The starting design is a 69-residue minibinder that lays its first helix against the target's helices, pairs a strand with a target strand, and adds contacts from two further helices. Its target is the uncharacterized protein UNCMA_09870 from Methanocella arvoryzae, possibly a single domain of it.

Target sequence: MKEEEIIDAVYQAVVDHIYSVVPAKRIADLDISIGIEGRDLTIDITLVTDRTQEIDQKTIEEAIKVATEKADELMAKND

Starting binder: MSREERIIVAAAIAATILALAALMNPEGGEVTIKMTLEELEELLDEYEREMKKNGEEFLRKQAEKILNQ

A model of the two together, with the target as the first chain:
Amino acid sequence: MKEEEIIDAVYQAVVDHIYSVVPAKRIADLDISIGIEGRDLTIDITLVTDRTQEIDQKTIEEAIKVATEKADELMAKND
Amino acid sequence: MSREERIIVAAAIAATILALAALMNPEGGEVTIKMTLEELEELLDEYEREMKKNGEEFLRKQAEKILNQ
Repeated sequence: MKEEEIIDAVYQAVVDHIYSVVPAKRIADLDISIGIEGRDLTIDITLVTDRTQEIDQKTIEEAIKVATEKADELMAKND
Repeated sequence: MSREERIIVAAAIAATILALAALMNPEGGEVTIKMTLEELEELLDEYEREMKKNGEEFLRKQAEKILNQ
């Protein structure tokens, strides 16, 4: 793959997974910086979210489940 | 997996961890993850080892690291 194609694929994967876990209406800003210099790649992701109404144990546990499911789907799809 | 596929998968896992950290932050605000290629590959290796037993705990611990810096 060309460098541009790699950057685009990484960018799209990052965007897709963030939005699958965090509701779009709670995302105030998403900044993705991807750099390639020779064989080195760096990724710098900053996510800004709005204040949530209340956090309880159940909400946190559900978020962990969603995040785990997405990560597992990604691994199974590429396995 | 090709090297390019490993980078993409690792980046998606990093993004998932960041998203989880954001959800665990009730006040809202800014969360950041910065990784080199080596760190991305290491993250993927760690997740592969943990996913069968402790995938939820691994992601939770990584998200807590982001929140605590």

Every structure and change in binding described here is computed by a model, not measured. Each variant builds on the current lead, the best design up to that point. Residues belong to the binder unless marked as the target's.

What happens with Met51→Arg and Glu56→Arg?

Prediction: The modelled interface improves, and this variant becomes the current lead. In the second helix, Arg51 keeps methionine's contact with target Met75 and adds a salt bridge to target Asp79. In the third, Arg56 lies against target Ile64 and Thr68, as glutamate does. The new charge pair plausibly helps, though this variant cannot separate the substitutions.

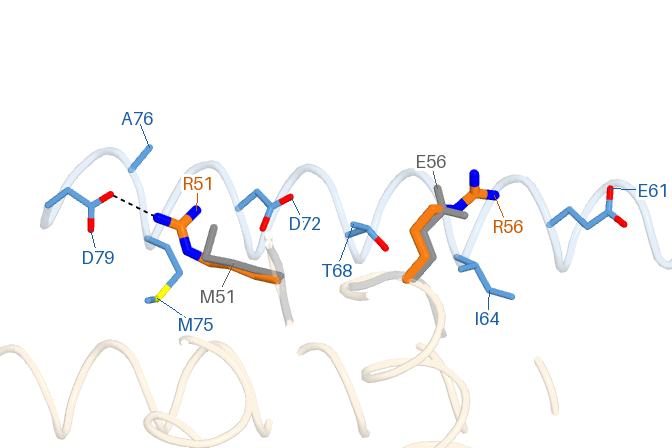
Met51→Arg and Glu56→Arg appear with old side chains gray, new ones orange, and target residues, including Ile64, Met75 and Asp79, blue. These views use one predicted model apiece and draw its polar contacts as dashes; the text counts only contacts that most of the models share.

How does Ala12→Tyr fare in the first helix?

Prediction: It is slightly disfavored by the calculation, so alanine stays. Alanine touches target His17; tyrosine also hydrogen-bonds to it and reaches target Lys70, Ala71 and Leu74. However, Val9 and Ala19 lose hydrophobic contacts, suggesting that the ring unsettles its own helix.

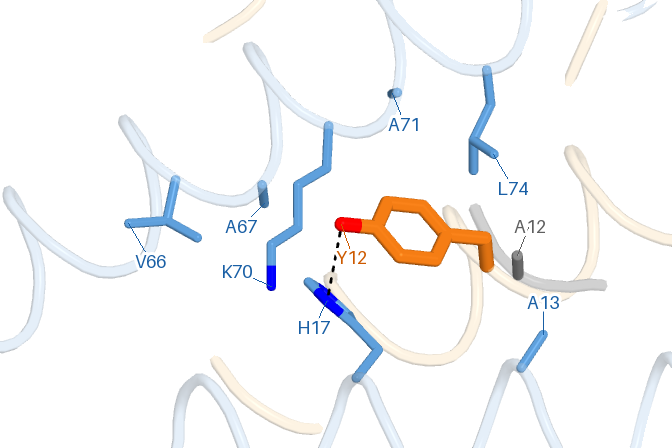
Ala12→Tyr is shown among target His17, Lys70, Ala71 and Leu74.

What about Ile33→Leu with Leu59→Ala?

Prediction: The pair is inferior by the score and is dropped. Strand residue 33 keeps its backbone hydrogen bond to target Ile45 but stops packing against it. In the third helix, Ala59 only grazes target Thr68, whereas leucine meets both target Ala67 and Thr68. Either substitution could be responsible.

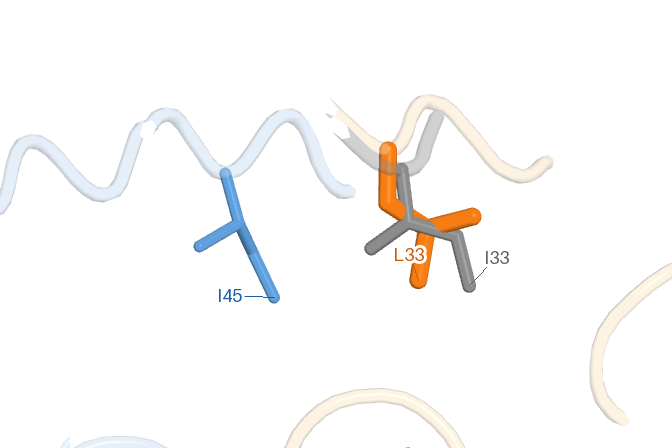
Ile33→Leu is drawn beside target Ile45.

What does Thr16→Ser do in the first helix?

Prediction: The binder is more likely to bind, by the model, and Ser16 joins the current lead. Serine keeps the hydrogen bond to target His17 while giving up contact with target Ala67. Leu20 now reaches target Val21 and Ala67, and the Ala12 backbone bonds to target His17. Removing a methyl group may let the helix settle more snugly.

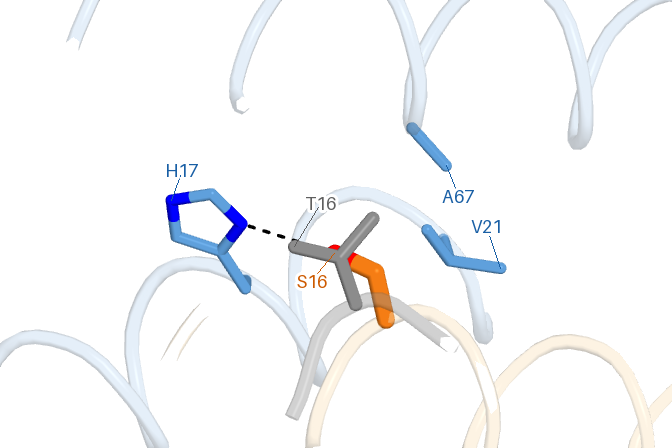
Thr16→Ser appears with target His17, Val21 and Ala67.

How do Gly29→His, Lys34→Val and Leu59→Asn fare together?

Prediction: The modelled interface deteriorates, and none is kept. Loop residue 29 still bonds to the backbone of target Thr49. Val34 still touches target Asp44 but lacks lysine's complementary charge, and Asn59 trades nonpolar packing for a hydrogen bond to target Thr68. The cost cannot be assigned to any one of them.

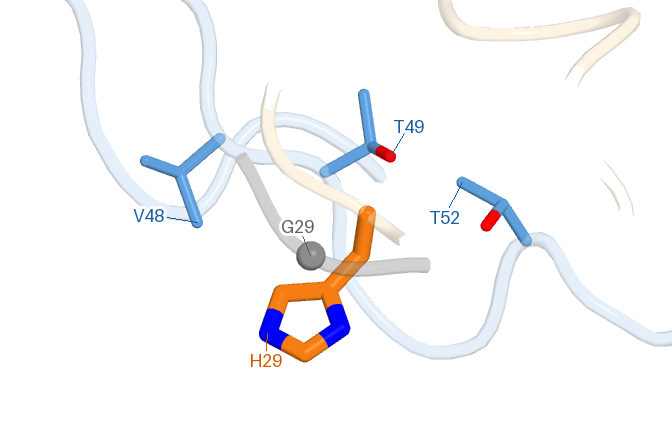
Gly29→His is shown near target Val48, Thr49 and Thr52.

What follows from Ala12→Leu, Ala15→Arg and Gly55→Ile?

Prediction: The score is about level, so the current lead stands. Residue 12 shifts from target His17 to target Lys70 and Ala71. Arg15 bonds to the backbone of target Ala13 but leaves target Ile18, while Ile55 rests on target Thr68, which glycine hardly reaches. Contacts lost at Glu4, Ile8 and Ala19 may offset these additions.

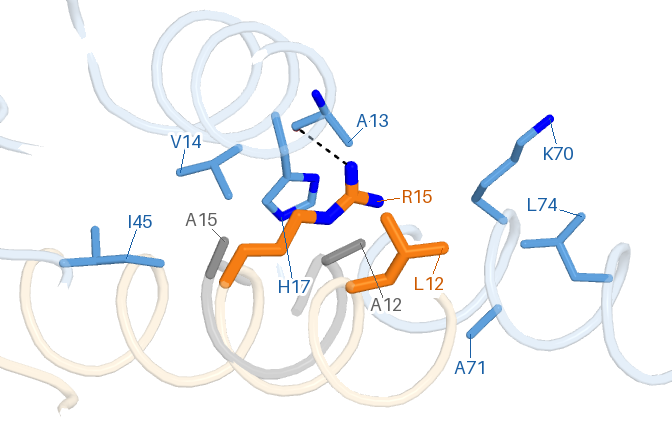
Ala12→Leu and Ala15→Arg appear with target Ala13, His17, Lys70 and Ala71.

And Thr32→Ser, in the strand?

Prediction: The calculation has no real preference, and threonine remains. A hydrogen bond to target Thr46 gives way to simple contact, suggesting that this bond is dispensable.

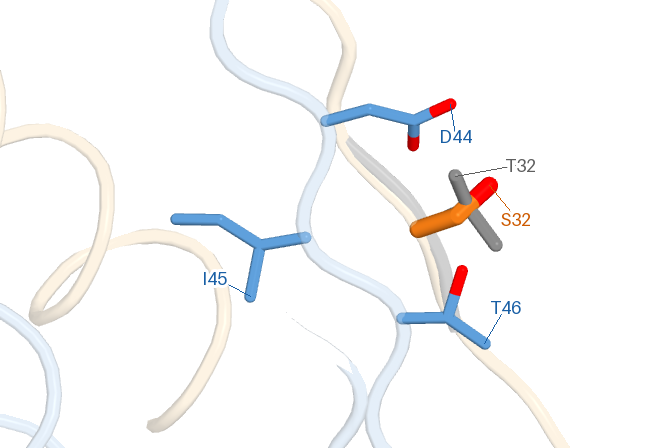
Thr32→Ser is drawn alongside target Asp44, Ile45 and Thr46.

What is the effect of Glu5→His and Arg56→Trp?

Prediction: By the model, this variant is less likely to bind, and it is set aside. In the first helix, residue 5 exchanges contact with target Asn78 for a hydrogen bond to the backbone of target Leu74. Trp56 retains target Ile64 but loses target Lys65 and Thr68. A rigid ring may follow that surface poorly, though His5 could also be the cause.

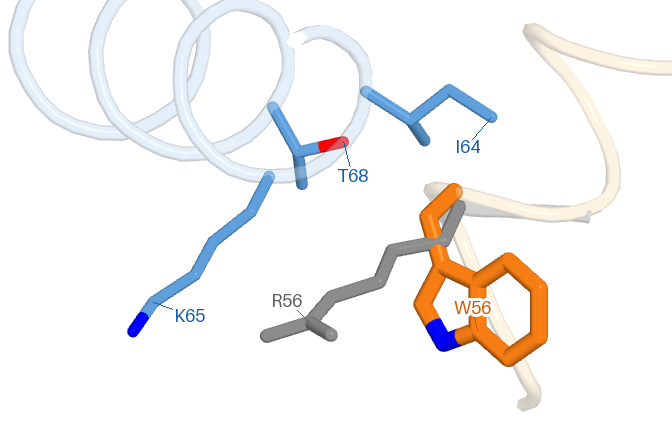
Arg56→Trp is shown with target Ile64, Lys65 and Thr68.

Where do Val9→Ile, Glu50→Asn and Arg56→Glu leave the design?

Prediction: It scores about the same, and the current lead holds. Ile9 adds target Met75 to valine's contact with target Leu74, while residue 50 has no lasting partner in either form. Glu56 loses target Lys65, and Arg60 loses its salt bridge to target Glu61. These effects may be small or may cancel.

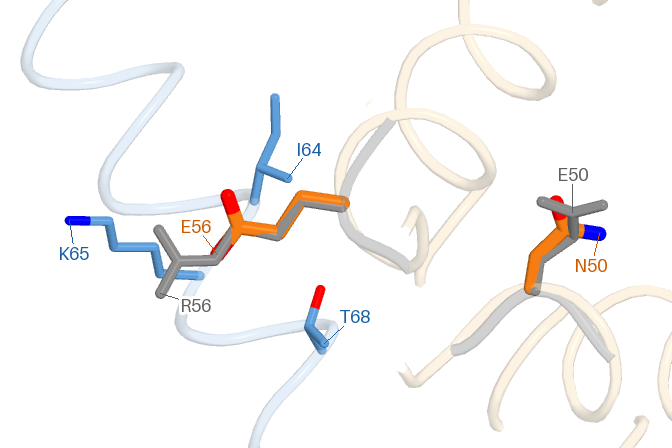
Arg56→Glu and Glu50→Asn appear with target Ile64, Lys65 and Thr68.

What comes of Pro26→Tyr, Val31→Tyr and Met35→Asn?

Prediction: The variant is neither favored nor disfavored and is not adopted. The three positions keep their backbone bonds to target Thr52, Leu47 and Ile43, respectively, and Tyr26 also spreads across the target loop from Thr52 to Ile55. Pairing through the backbone may explain the tolerance for such different side chains.

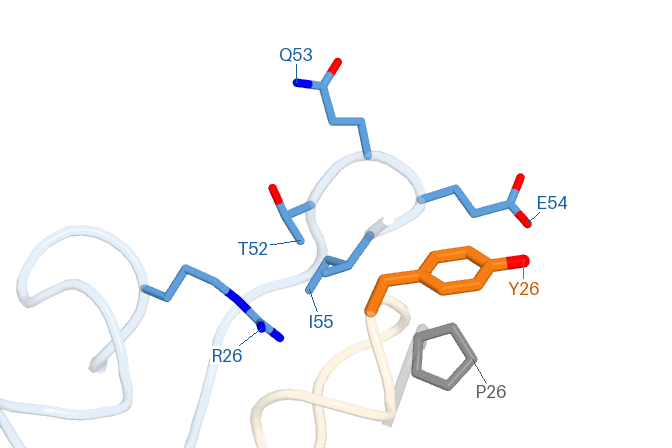
Pro26→Tyr is drawn with target Thr52, Gln53, Glu54 and Ile55.

How does the model judge Arg3→Trp, Gly29→Leu and Lys34→Ile?

Prediction: The calculation disfavors the set, so it is discarded. Trp3 gains target Ile6, and Ile34 touches target Asp44 without offering a positive charge. Residues 29 and 26 lose their backbone bonds to target Thr49 and Thr52. Both variants replacing Gly29 and Lys34 fall behind, so glycine's flexibility, lysine's charge or both may matter.

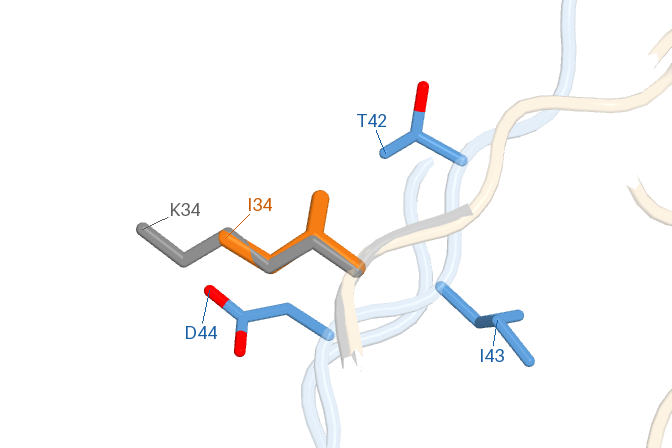
Lys34→Ile appears beside target Thr42, Ile43 and Asp44.

What if the only substitution is Ile8→Trp?

Prediction: The result is inferior by the score, and Ile8 stays. From the first helix, isoleucine touches target Ala9; tryptophan also reaches target Val10, Leu74 and Asn78. Yet Ala12 loses its bond to target His17, Leu20 leaves target Val21, and Pro26 loses its bond to target Thr52. The bulky ring probably disturbs how the binder sits.

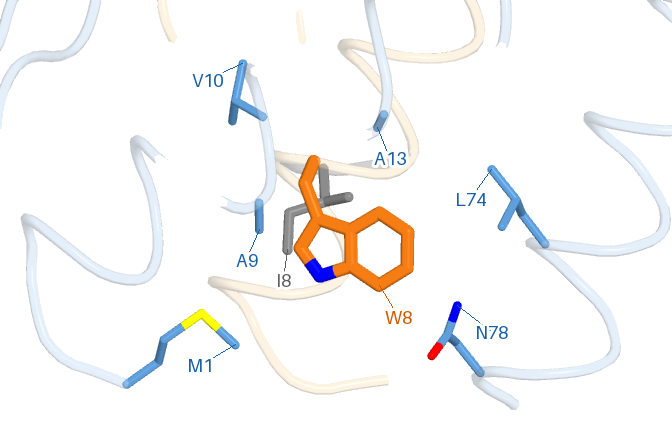
Ile8→Trp is shown among target Ala9, Val10, Leu74 and Asn78.

How about Arg3→Trp, Gly28→Gln and Arg56→Tyr?

Prediction: Modelled binding is essentially unchanged, and none carries forward. Trp3 rests against target Ile6 and Arg39, and Gln28 bonds to the target backbone at Thr49 and Arg51; the original residues make only faint contact. Tyr56 loses target Thr68, and the Pro26 backbone bond disappears, so gains and losses may balance.

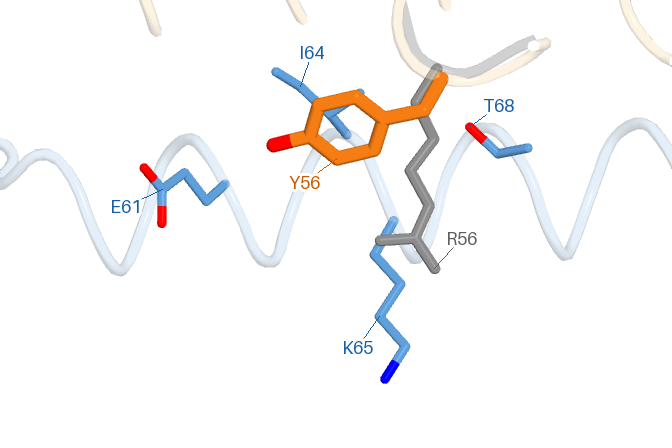
Arg56→Tyr is drawn with target Glu61, Ile64, Lys65 and Thr68.

What results from Glu30→Pro, Leu37→Glu and Leu59→Met?

Prediction: This variant is superior by the score, and all three enter the current lead. At the start of the second helix, Glu37 keeps leucine's contacts with target Leu41 and adds a hydrogen bond to its backbone, despite the like charge of target Asp40 nearby. Met35 and Thr36 gain packing along the target strand. Pro30 only brushes target Thr46 and Val48, and Met59 loosens against target Ala67 and Thr68, so the contacts single out no cause.

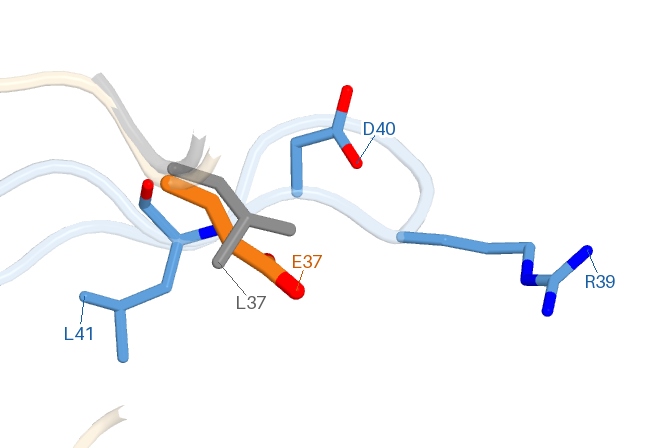
Leu37→Glu appears with target Arg39, Asp40 and Leu41.

What do Gly28→Ser and Glu37→Ile do?

Prediction: The modelled interface deteriorates, leaving the current lead in place. Ser28 gains a hydrogen bond to target Arg51, but neighboring Gly29 loses its backbone bond to target Thr49. Ile37 removes the like-charge pairing, along with glutamate's extra bond to target Leu41. Either lost bond might contribute.

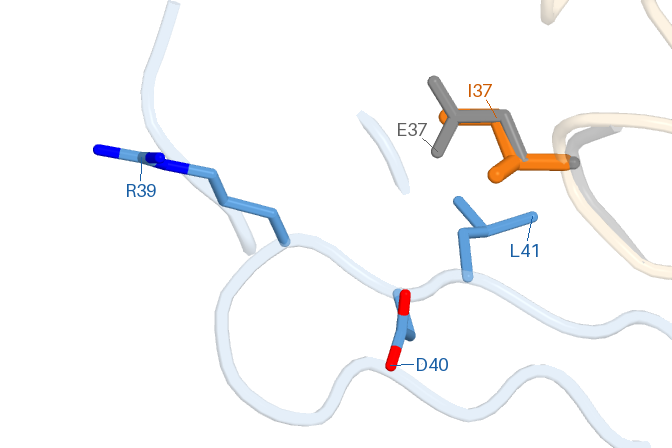
Glu37→Ile is shown near target Arg39, Asp40 and Leu41.

How does Arg56→Glu fare on its own?

Prediction: The score hardly moves, and Arg56 is retained. Both side chains lie against target Ile64, Lys65 and Thr68, so charge seems unimportant here. This points to Arg51 as the likelier source of the first variant's gain, although the surrounding design now differs.

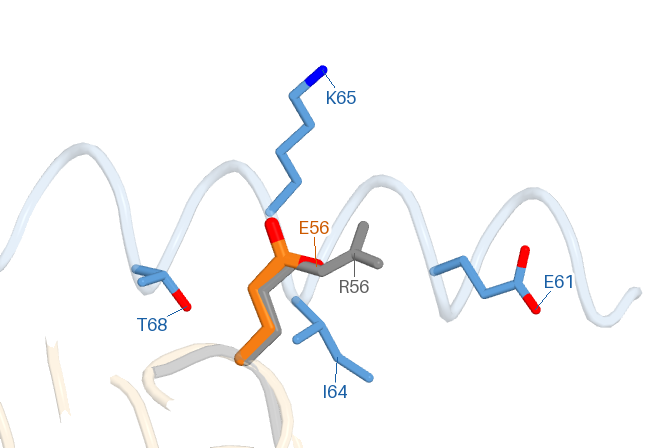
Arg56→Glu is drawn with target Glu61, Ile64, Lys65 and Thr68.

Which design comes out best overall?

It carries Thr16→Ser, Glu30→Pro, Leu37→Glu, Met51→Arg, Glu56→Arg and Leu59→Met. It is far superior to the start by the score, and its interface is predicted with confidence.

Final binder: MSREERIIVAAAIAASILALAALMNPEGGPVTIKMTEEELEELLDEYERERKKNGREFMRKQAEKILNQ

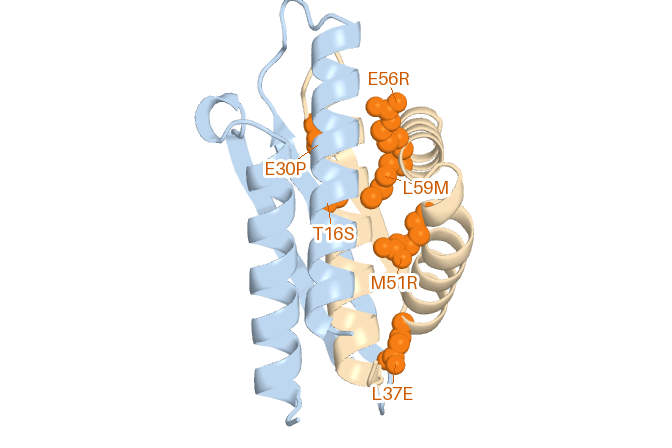
The whole complex shows the target in pale blue and the binder in pale orange, with side chains that differ from the start as orange spheres.

What does this target want from a binder?

The predictions favor a first helix with a compact, mostly nonpolar face: Ile8, Val9, Leu18 and Leu20, with alanines at 12, 15 and 19. Position 16 suits a small hydrogen-bonding side chain facing target His17, and serine there is the only gain shown in isolation. Backbone bonds from residues 29, 31, 33, 35 and 37 run along the target from Thr49 to Leu41, and positions 31 and 35 appear tolerant of other side chains.

Around that core, the favored design has Glu37 bonding to the target backbone, with positive side chains facing acidic ones: Lys34 at target Asp44, Arg51 now at target Asp72, and Arg60 at target Glu61. Position 56 accepts a flexible side chain of either charge.

The calculation disfavors tryptophan at 8 and, slightly, tyrosine at 12, despite their added contacts. With less certainty, because these substitutions come in groups, it also argues against replacing Gly29, Ile33 or Lys34, or shortening residue 59 to alanine or asparagine.